# Designing a minibinder for a DUF4254 domain-containing protein

The target is a DUF4254 domain-containing protein from Gammaproteobacteria bacterium.

Target sequence: MKPTVPAALRTLKASLEEHVIPELESGFARGQAGQIALTLEWLAAGWVEPLQTVRAGNHAIRDKLTAVRDALNDLTETDAEGEAHWSSTRNRLAEVLDLSIDDTIEAQEIDRDQLITLMDELVVAAGIPVNAQEPTGTLWRALVSSLEVYAAEETHYGPIPLPEEHWER

Starting binder: MKVISLRLRKNTVAIIVDEDDGTTYLVVGRREGDTTKFTVIRAKEGKPRESITVEKDVSKEDAEDLDKYAEIALDLKDELFG

Here is the predicted structure of the unmutated complex.
């Protein structure tokens, strides 16, 4: 039976702290080794959370893009020029939102990249002037919400604390 | 007023500005060479979406700084719609 990744990382941390750090004579070397030990613990504590965090964020973004798709589908009855304007983007939304994404970190990161690309296409399309009556506030709100959710998800992957801040504890 | 800044792609930024009166601005910057095309979109529920596009020179150094894009976006919305 092999150890879990968190258990392996904590075993490495314990070995570093118990058997390596006491043998180091340089304060700089001890500082570097301490940083490695803290990084190992941080990775161990968040191991399952990084996949679940990426997946949860992808689901949140997909929920908002589903609202964009639904709002775009409603345009066909209220704005024929708006329909022609959004036609390509509507097809891209349907294609991407129908995908089944495996529960692996690799597949979820590929999905994130597709969702970001789709949002980039949406903001470009939203910026193109049209002579038609603008969509209802529902489409606009849904588009802005998808960007806000993505911005919040970028904060979840926010910077790792600087070593000095961590060391000064 | 609430400001959200994000980078979608290497050359694409989006700045969202929510005003207290329910007006939302979306400023999309797409960089090509040393210039960035800014599309400033203003919307409020019950009113048509408004859009104005301008180009600004943005240095290579500033283009790597999302806070600089946010400053430009805030100035543009005031210039174009203020």
């Amino acid at each position: 039976m092999k150890p879990t990744v968190p258990a392996a990382l904590r075993t490495l941390k314990a070995s570093l702290e118990e058997h390596v750090i006491p043998e180091l004579e340089s304060g700089f070397a001890r500082g570097q080794a301490g940083q490695i030990a803290l990084t190992l613990e941080w990775l161990a504590a968040g191991w399952v959370e990084p996949l679940q965090t990426v997946r949860a964020g992808n689901h949140a973004i997909r929920d908002k893009l589903t609202a964009v798709r639904d709002a775009l589908n409603d345009l066909t009855e209220t704005d024929a020029e708006g329909e022609a304007h959004w036609s390509s983007t509507r097809n891209r939304l349907a294609e991407v939102l129908d995908l089944s994404i495996d529960d692996t970190i690799e597949a979820q990161e590929i999905d994130r990249d597709q969702l970001i690309t789709l949002m980039d296409e949406l903001v470009v399309a939203a910026g193109i002037p049209v002579n038609a009556q603008e969509p209802t506030g529902t489409l606009w709100r849904a588009l802005v919400s998808s960007l806000e959710v993505y911005a919040a998800e970028e904060t979840h992957y926010g910077p790792i604390p600087l070593p000095e801040e961590h060391w000064e504890r | 007023m609430k400001v959200i800044s994000l980078r979608l792609r290497k050359n694409t930024v989006a700045i969202i500005v929510d005003e207290d009166d329910g007006t939302t601005y979306l400023v999309v910057g797409r960089r090509e060479g040393d210039t960035t095309k800014f599309t400033v979109i203003r919307a409020k529920e019950g009113k048509p979406r408004e859009s104005i596009t301008v180009e600004k020179d943005v240095s290579k150094e500033d283009a790597e700084d999302l806070d600089k894009y946010a400053e430009i976006a805030l100035d543009l919305k005031d210039e174009l719609f203020g």

All structures and outcomes here are predicted rather than measured, and real binding may differ.

## The first strand and its neighbors

Trial 1 is L8Q+R49M. Binder L8 packs against target I116, M119, D120, V123, L147 and Y150, while binder R49 touches W140 and forms a salt bridge with E134. With this pair included, the binder is predicted to fall far behind the incumbent, the best design so far. No reliable pose emerges. A polar amide probably suits the largely hydrophobic site poorly, though the loss of arginine may also matter.

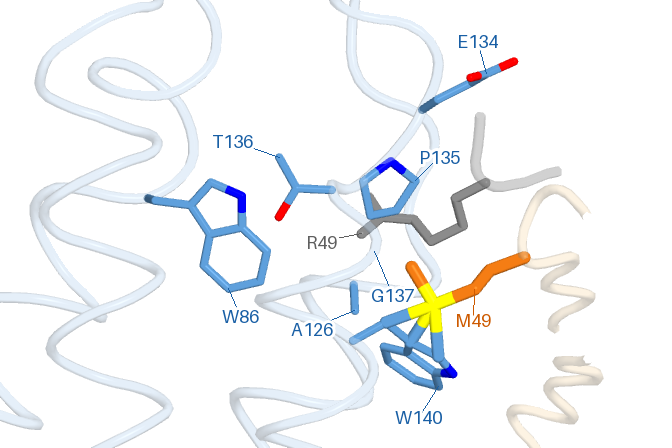
R49M near target E134 and W140, with the old side chain gray, the new one orange and target residues blue. Each close-up shows one of several predicted models, with close polar atoms joined by dashes; some don't hold up in repeat predictions, and the text doesn't count them.

Trial 2 is R9D+R49H. Binder R9 pairs with target D113, hydrogen-bonds to its backbone and to T117, and touches I116 and D120; R49 pairs with E134. Modeling suggests that these substitutions greatly loosen binding. The binder again has no dependable placement. Aspartate near target D113 and D120 plausibly turns attraction into repulsion, but both arginines go at once.

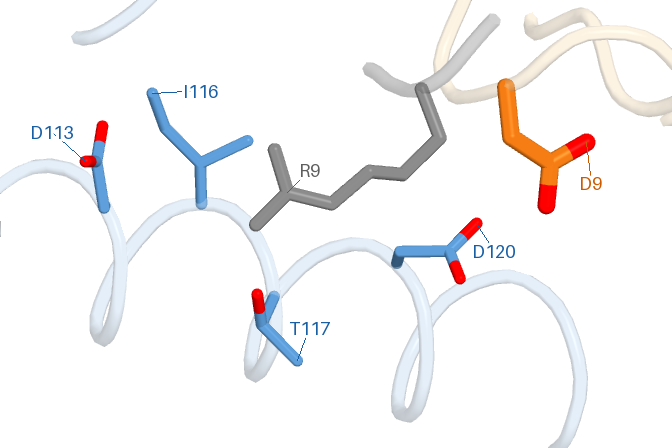
R9D beside target D113, I116, T117 and D120.

Trial 3 is R30E+P48W. Binder R30 forms a salt bridge with target D120 and touches V124, while P48 has no lasting contact. The predicted effect is to leave binding about as it is. E30 still touches V124, and W48 finds no partner. The D120 bridge appears dispensable here, even with binder R9's hydrogen bonds and R49's bridge also gone. The starting design stays.

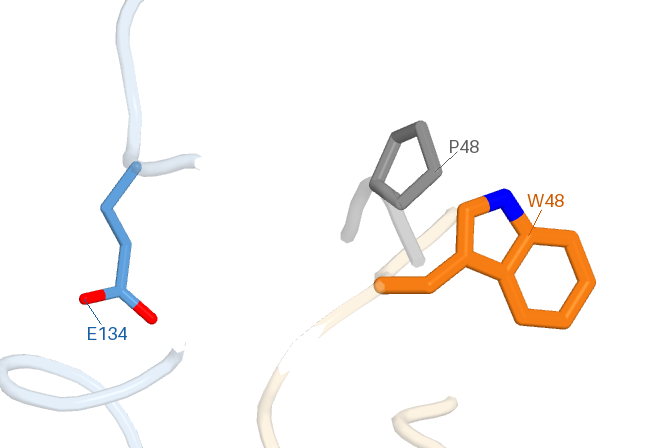
P48W with target E134.

Trial 4 is I4L+R30A. Binder I4 rests against target E148, and R30 contacts D120 and V124. This pair is expected to lower affinity. L4 adds target A151, but A30 loses both partners and binder R9 loses its hydrogen bonds. Since the design tolerated glutamate at 30, reaching target V124 may matter more than charge, although I4L could also contribute.

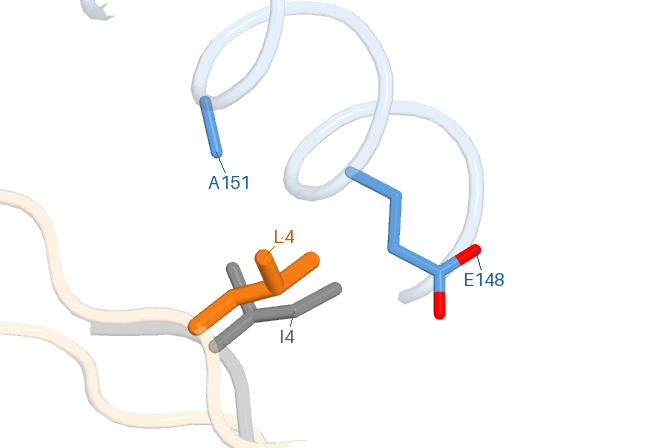
I4L beside target E148 and A151.

## Around target G127 and T136

Trial 5 is T39Q+G46D. Binder T39 touches target G127, and G46 has no regular partner. With both included, the binder is predicted to outbind the incumbent. Q39 hydrogen-bonds to the backbone of G127, while the backbones of binder K44, D46 and K47 bond to target T136, which A43 now touches. Glutamine's reach and a loop made less flexible by replacing glycine may both help, despite some lost contacts at binder L8 and T12. Both substitutions carry forward.

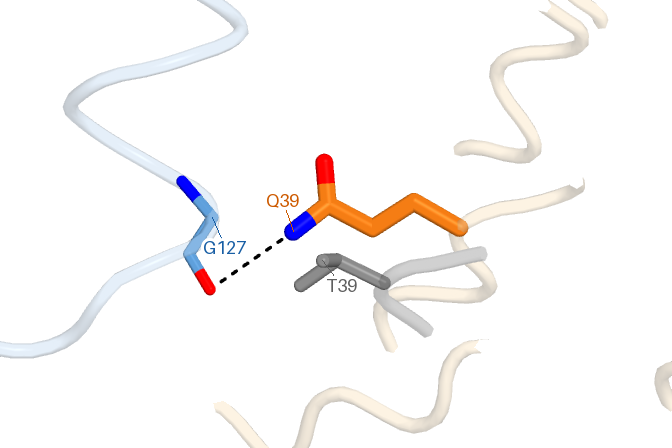
T39Q beside target G127.

Trial 6 is A43S+E61D. Binder A43 sits against target T136 and W140; E61, in the binder's helix, makes no lasting contact. The modeled complex suggests looser binding than the incumbent's. S43 retains only W140, D61 stays unengaged, and the loop's hydrogen bonds to T136 disappear. A hydroxyl may fit this close approach less well than a plain methyl group. The incumbent stays.

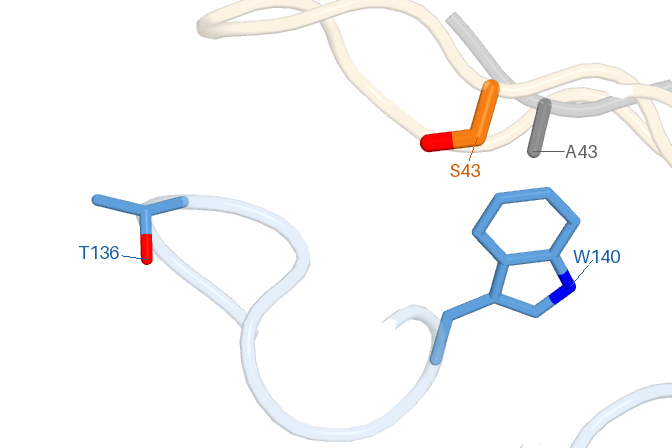
A43S beside target T136 and W140.

Trial 7 is V28I+R30F. Binder V28 packs against target V123, and R30 pairs with D120. The computed effect is to weaken binding sharply. I28 keeps V123, but F30 makes no stable contact. Like alanine, phenylalanine fails to engage where arginine and glutamate do, suggesting a preference for a long, flexible, polar side chain. Crowding by I28 remains possible.

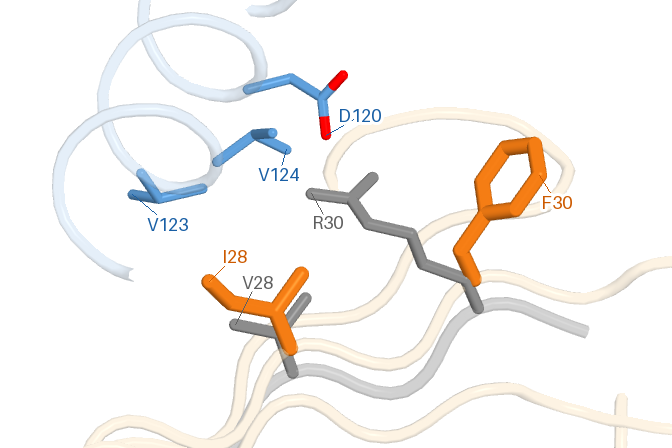
V28I+R30F near target D120, V123 and V124.

Trial 8 is R49Y+E61F. In the incumbent, binder R49 bonds to the backbone of target A126, pairs with E134 and lies against W140; E61 has no partner. These substitutions are expected to reduce affinity. Y49 preserves only the A126 bond, F61 adds nothing, and several contacts with target T136 go. Tyrosine can donate a hydrogen bond but lacks the positive charge that probably helps hold this loop.

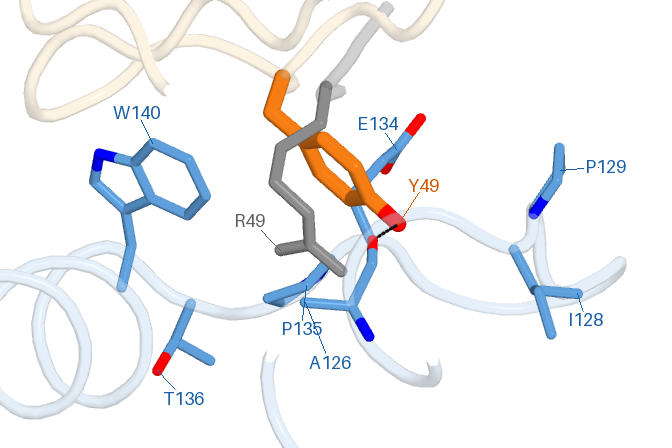
R49Y among target A126, E134, T136 and W140.

## The interface rim and central sheet

Trial 9 is K2H+E61L. Neither binder residue touches the target consistently. Carrying this pair, the binder is predicted to greatly underperform the incumbent. H2 and L61 remain unengaged, yet binder A43, K44 and D46 lose their hold on target T136. The substituted residues' contacts do not explain so large a drop.

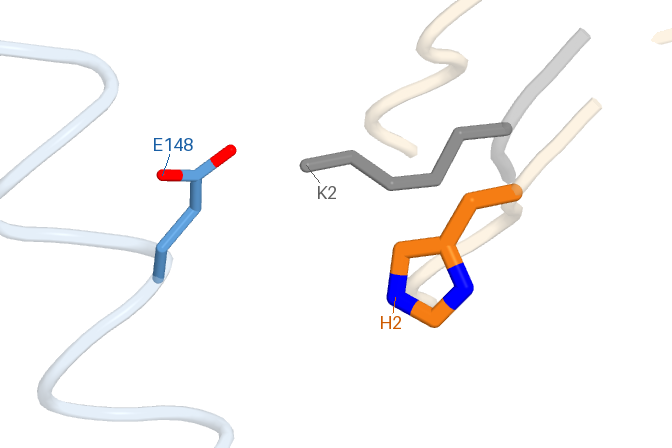
K2H with target E148.

Trial 10 is L26M+Q39E. Binder L26 packs against target V123, W140 and L147, and Q39 bonds to the backbone of G127. The model suggests that this pair loosens binding. M26 keeps only W140, while E39 touches G127 without the hydrogen bond. Branched leucine may fill its site better, and a charged glutamate cannot donate a hydrogen bond to a backbone carbonyl as glutamine can.

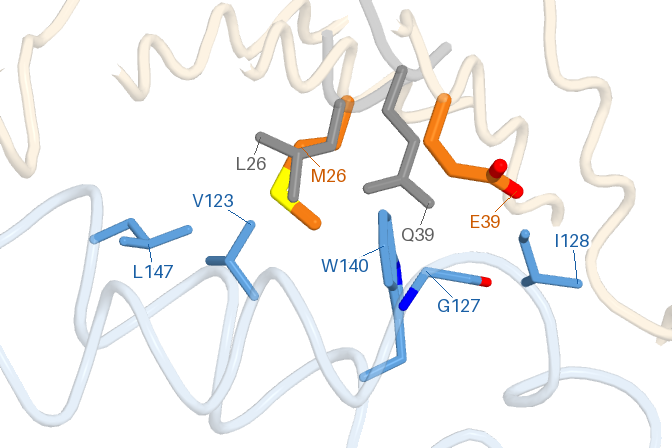
L26M+Q39E among target V123, G127, W140 and L147.

Trial 11 is I4W+Q39D. Binder I4 touches target E148, and Q39 bonds to G127. The predicted result is much weaker binding. W4 adds target A151, but D39 only grazes G127, and binder I16, R30 and D46 each lose a contact. Aspartate is probably too short as well as unable to donate the bond, and the bulky tryptophan may shift the sheet.

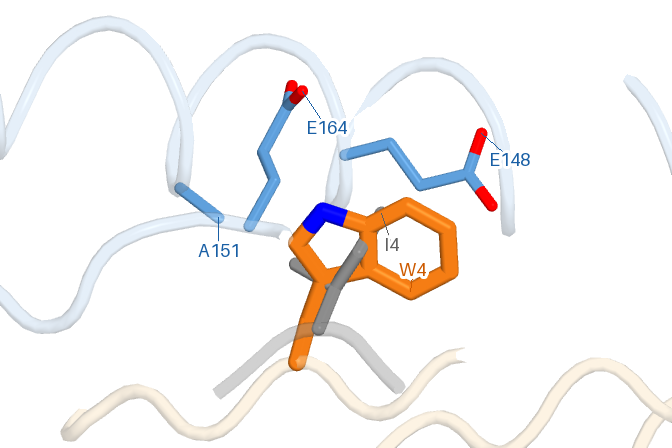
I4W near target E148, A151 and E164.

Trial 12 is E61Y+E64T. Both glutamates lie in the binder's helix without regular target partners. This pair is expected to leave affinity roughly intact. Y61 makes no lasting contact, and T64 merely brushes target W167 and E168, so the helix seems peripheral. Tolerance of tyrosine argues against blaming the earlier losses simply on removing E61. The incumbent stays.

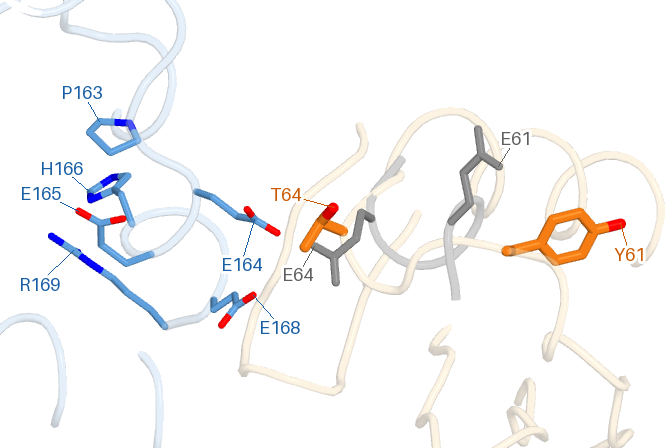
E61Y+E64T near target E164, E165, H166 and E168.

Trial 13 is K2R+Q39K. Binder K2 has no persistent contact, while Q39 bonds to target G127. With these included, the binder is predicted to trail the incumbent by a wide margin. R2 gains a salt bridge with target E148, but K39 loses the G127 bond, and binder D46 and R49 lose bonds to T136 and A126. Neither charge has reproduced glutamine's bond, suggesting that a neutral amide suits position 39, though each variant includes another substitution.

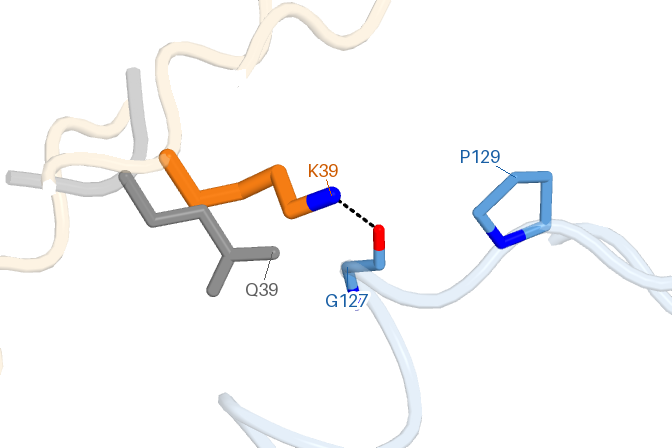
Q39K beside target G127 and P129.

## From target Y150 to the binder's loop

Trial 14 is L6F+T24E. Binder L6 packs against target L147, Y150 and A151, while T24 only skims W140. The modeled complex suggests tighter binding than the incumbent's. F6 keeps the same partners, and E24 hydrogen-bonds to target W140 and pairs with R141, despite the like charge of nearby E148. Binder L8 gains a backbone bond to Y150, and Q39 moves its bond to the backbone of V123. Fuller aromatic packing and the new polar contacts may each contribute. Both substitutions carry forward.

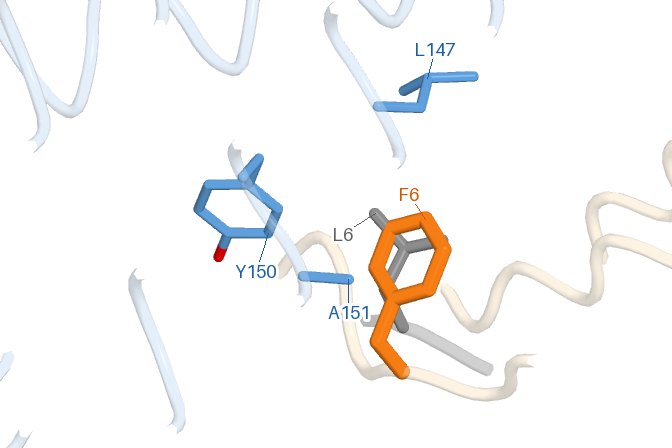
L6F against target L147, Y150 and A151.

Trial 15 is S5A+K47Y. Binder S5 has no stable contact, and K47 bonds to target T136 through its backbone. The computed effect on binding is essentially neutral. A5 stays unengaged, while Y47 packs against target T136 and G137. Binder D46 trades its T136 bond for a salt bridge with R141, and R49 loses A126 and W140. Gains and losses seem to cancel, and the incumbent stays.

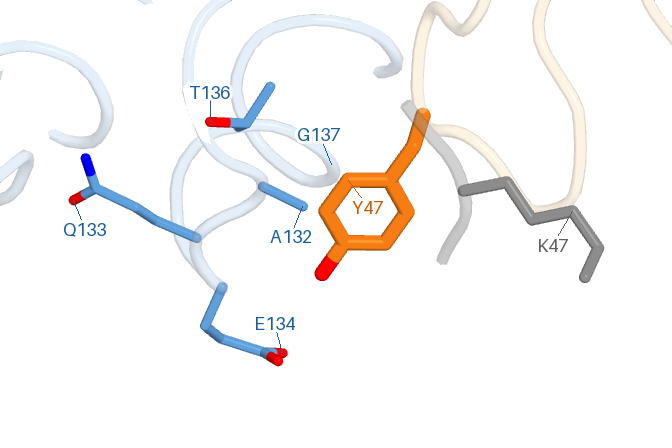
K47Y near target Q133, T136 and G137, with the old binder laid onto the new pose.

Trial 16 is E45W+E50S. Binder E45 only brushes target T136, and E50 has no lasting partner. This pair is expected to lower affinity greatly. No trustworthy pose results. Tryptophan might disturb the loop, but the old contacts do not account for the loss.

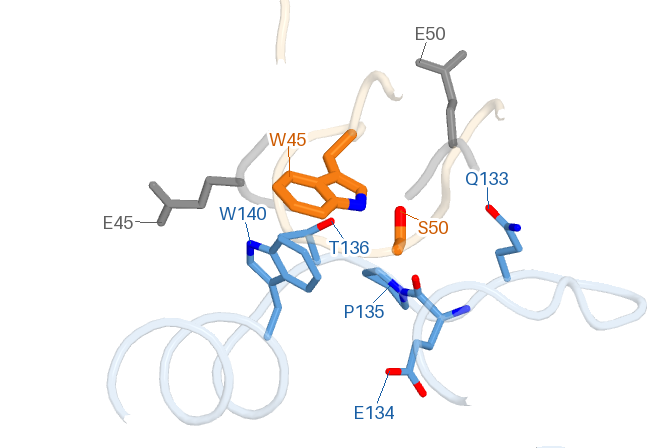
E45W+E50S near target E134, T136 and W140, with the variant laid onto the earlier design's pose.

## The complete interface

The best design comes from trial 14 and carries L6F+T24E+T39Q+G46D. It is predicted to bind better than the starting design, with a confidently modeled interface.

Final binder: MKVISFRLRKNTVAIIVDEDDGTEYLVVGRREGDTTKFQVIRAKEDKPRESITVEKDVSKEDAEDLDKYAEIALDLKDELFG

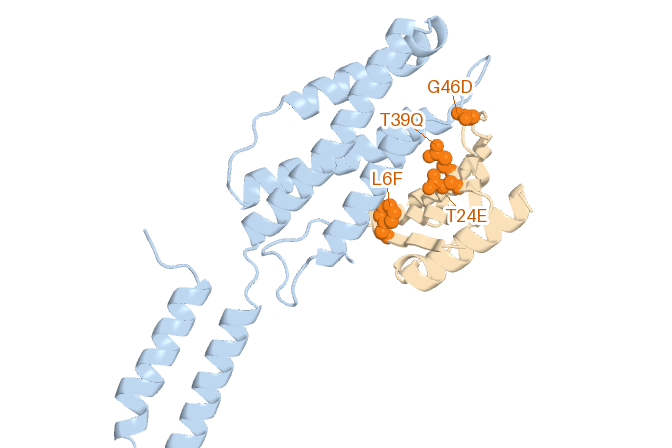
The final complex, with the target pale blue, the binder pale orange and side chains that differ from the start shown as orange spheres.

The predictions favor a hydrophobic sheet laid across the target's helices. Binder F6 and L8 cover target Y150 and its neighbors, L26 meets V123, W140 and L147, and I16 touches V144. Binder I41 and the small A43 complete the packing around W140.

Around this center, they favor arginine at binder 9 and 49, facing target D120 and E134, and glutamate at 24, facing W140 and R141. Position 30 appears to want a long polar side chain of either charge, and 39 a glutamine that reaches the target's backbone. The loop around binder D46 and K47 holds target T136 through backbone hydrogen bonds.

The predictions disfavor designs with a polar residue at binder 8 or 43, an acid at 9, methionine at 26, alanine or phenylalanine at 30, a charge at 39, tryptophan at 45, or a replacement for R49. Because every trial changes two positions, these preferences remain inferences.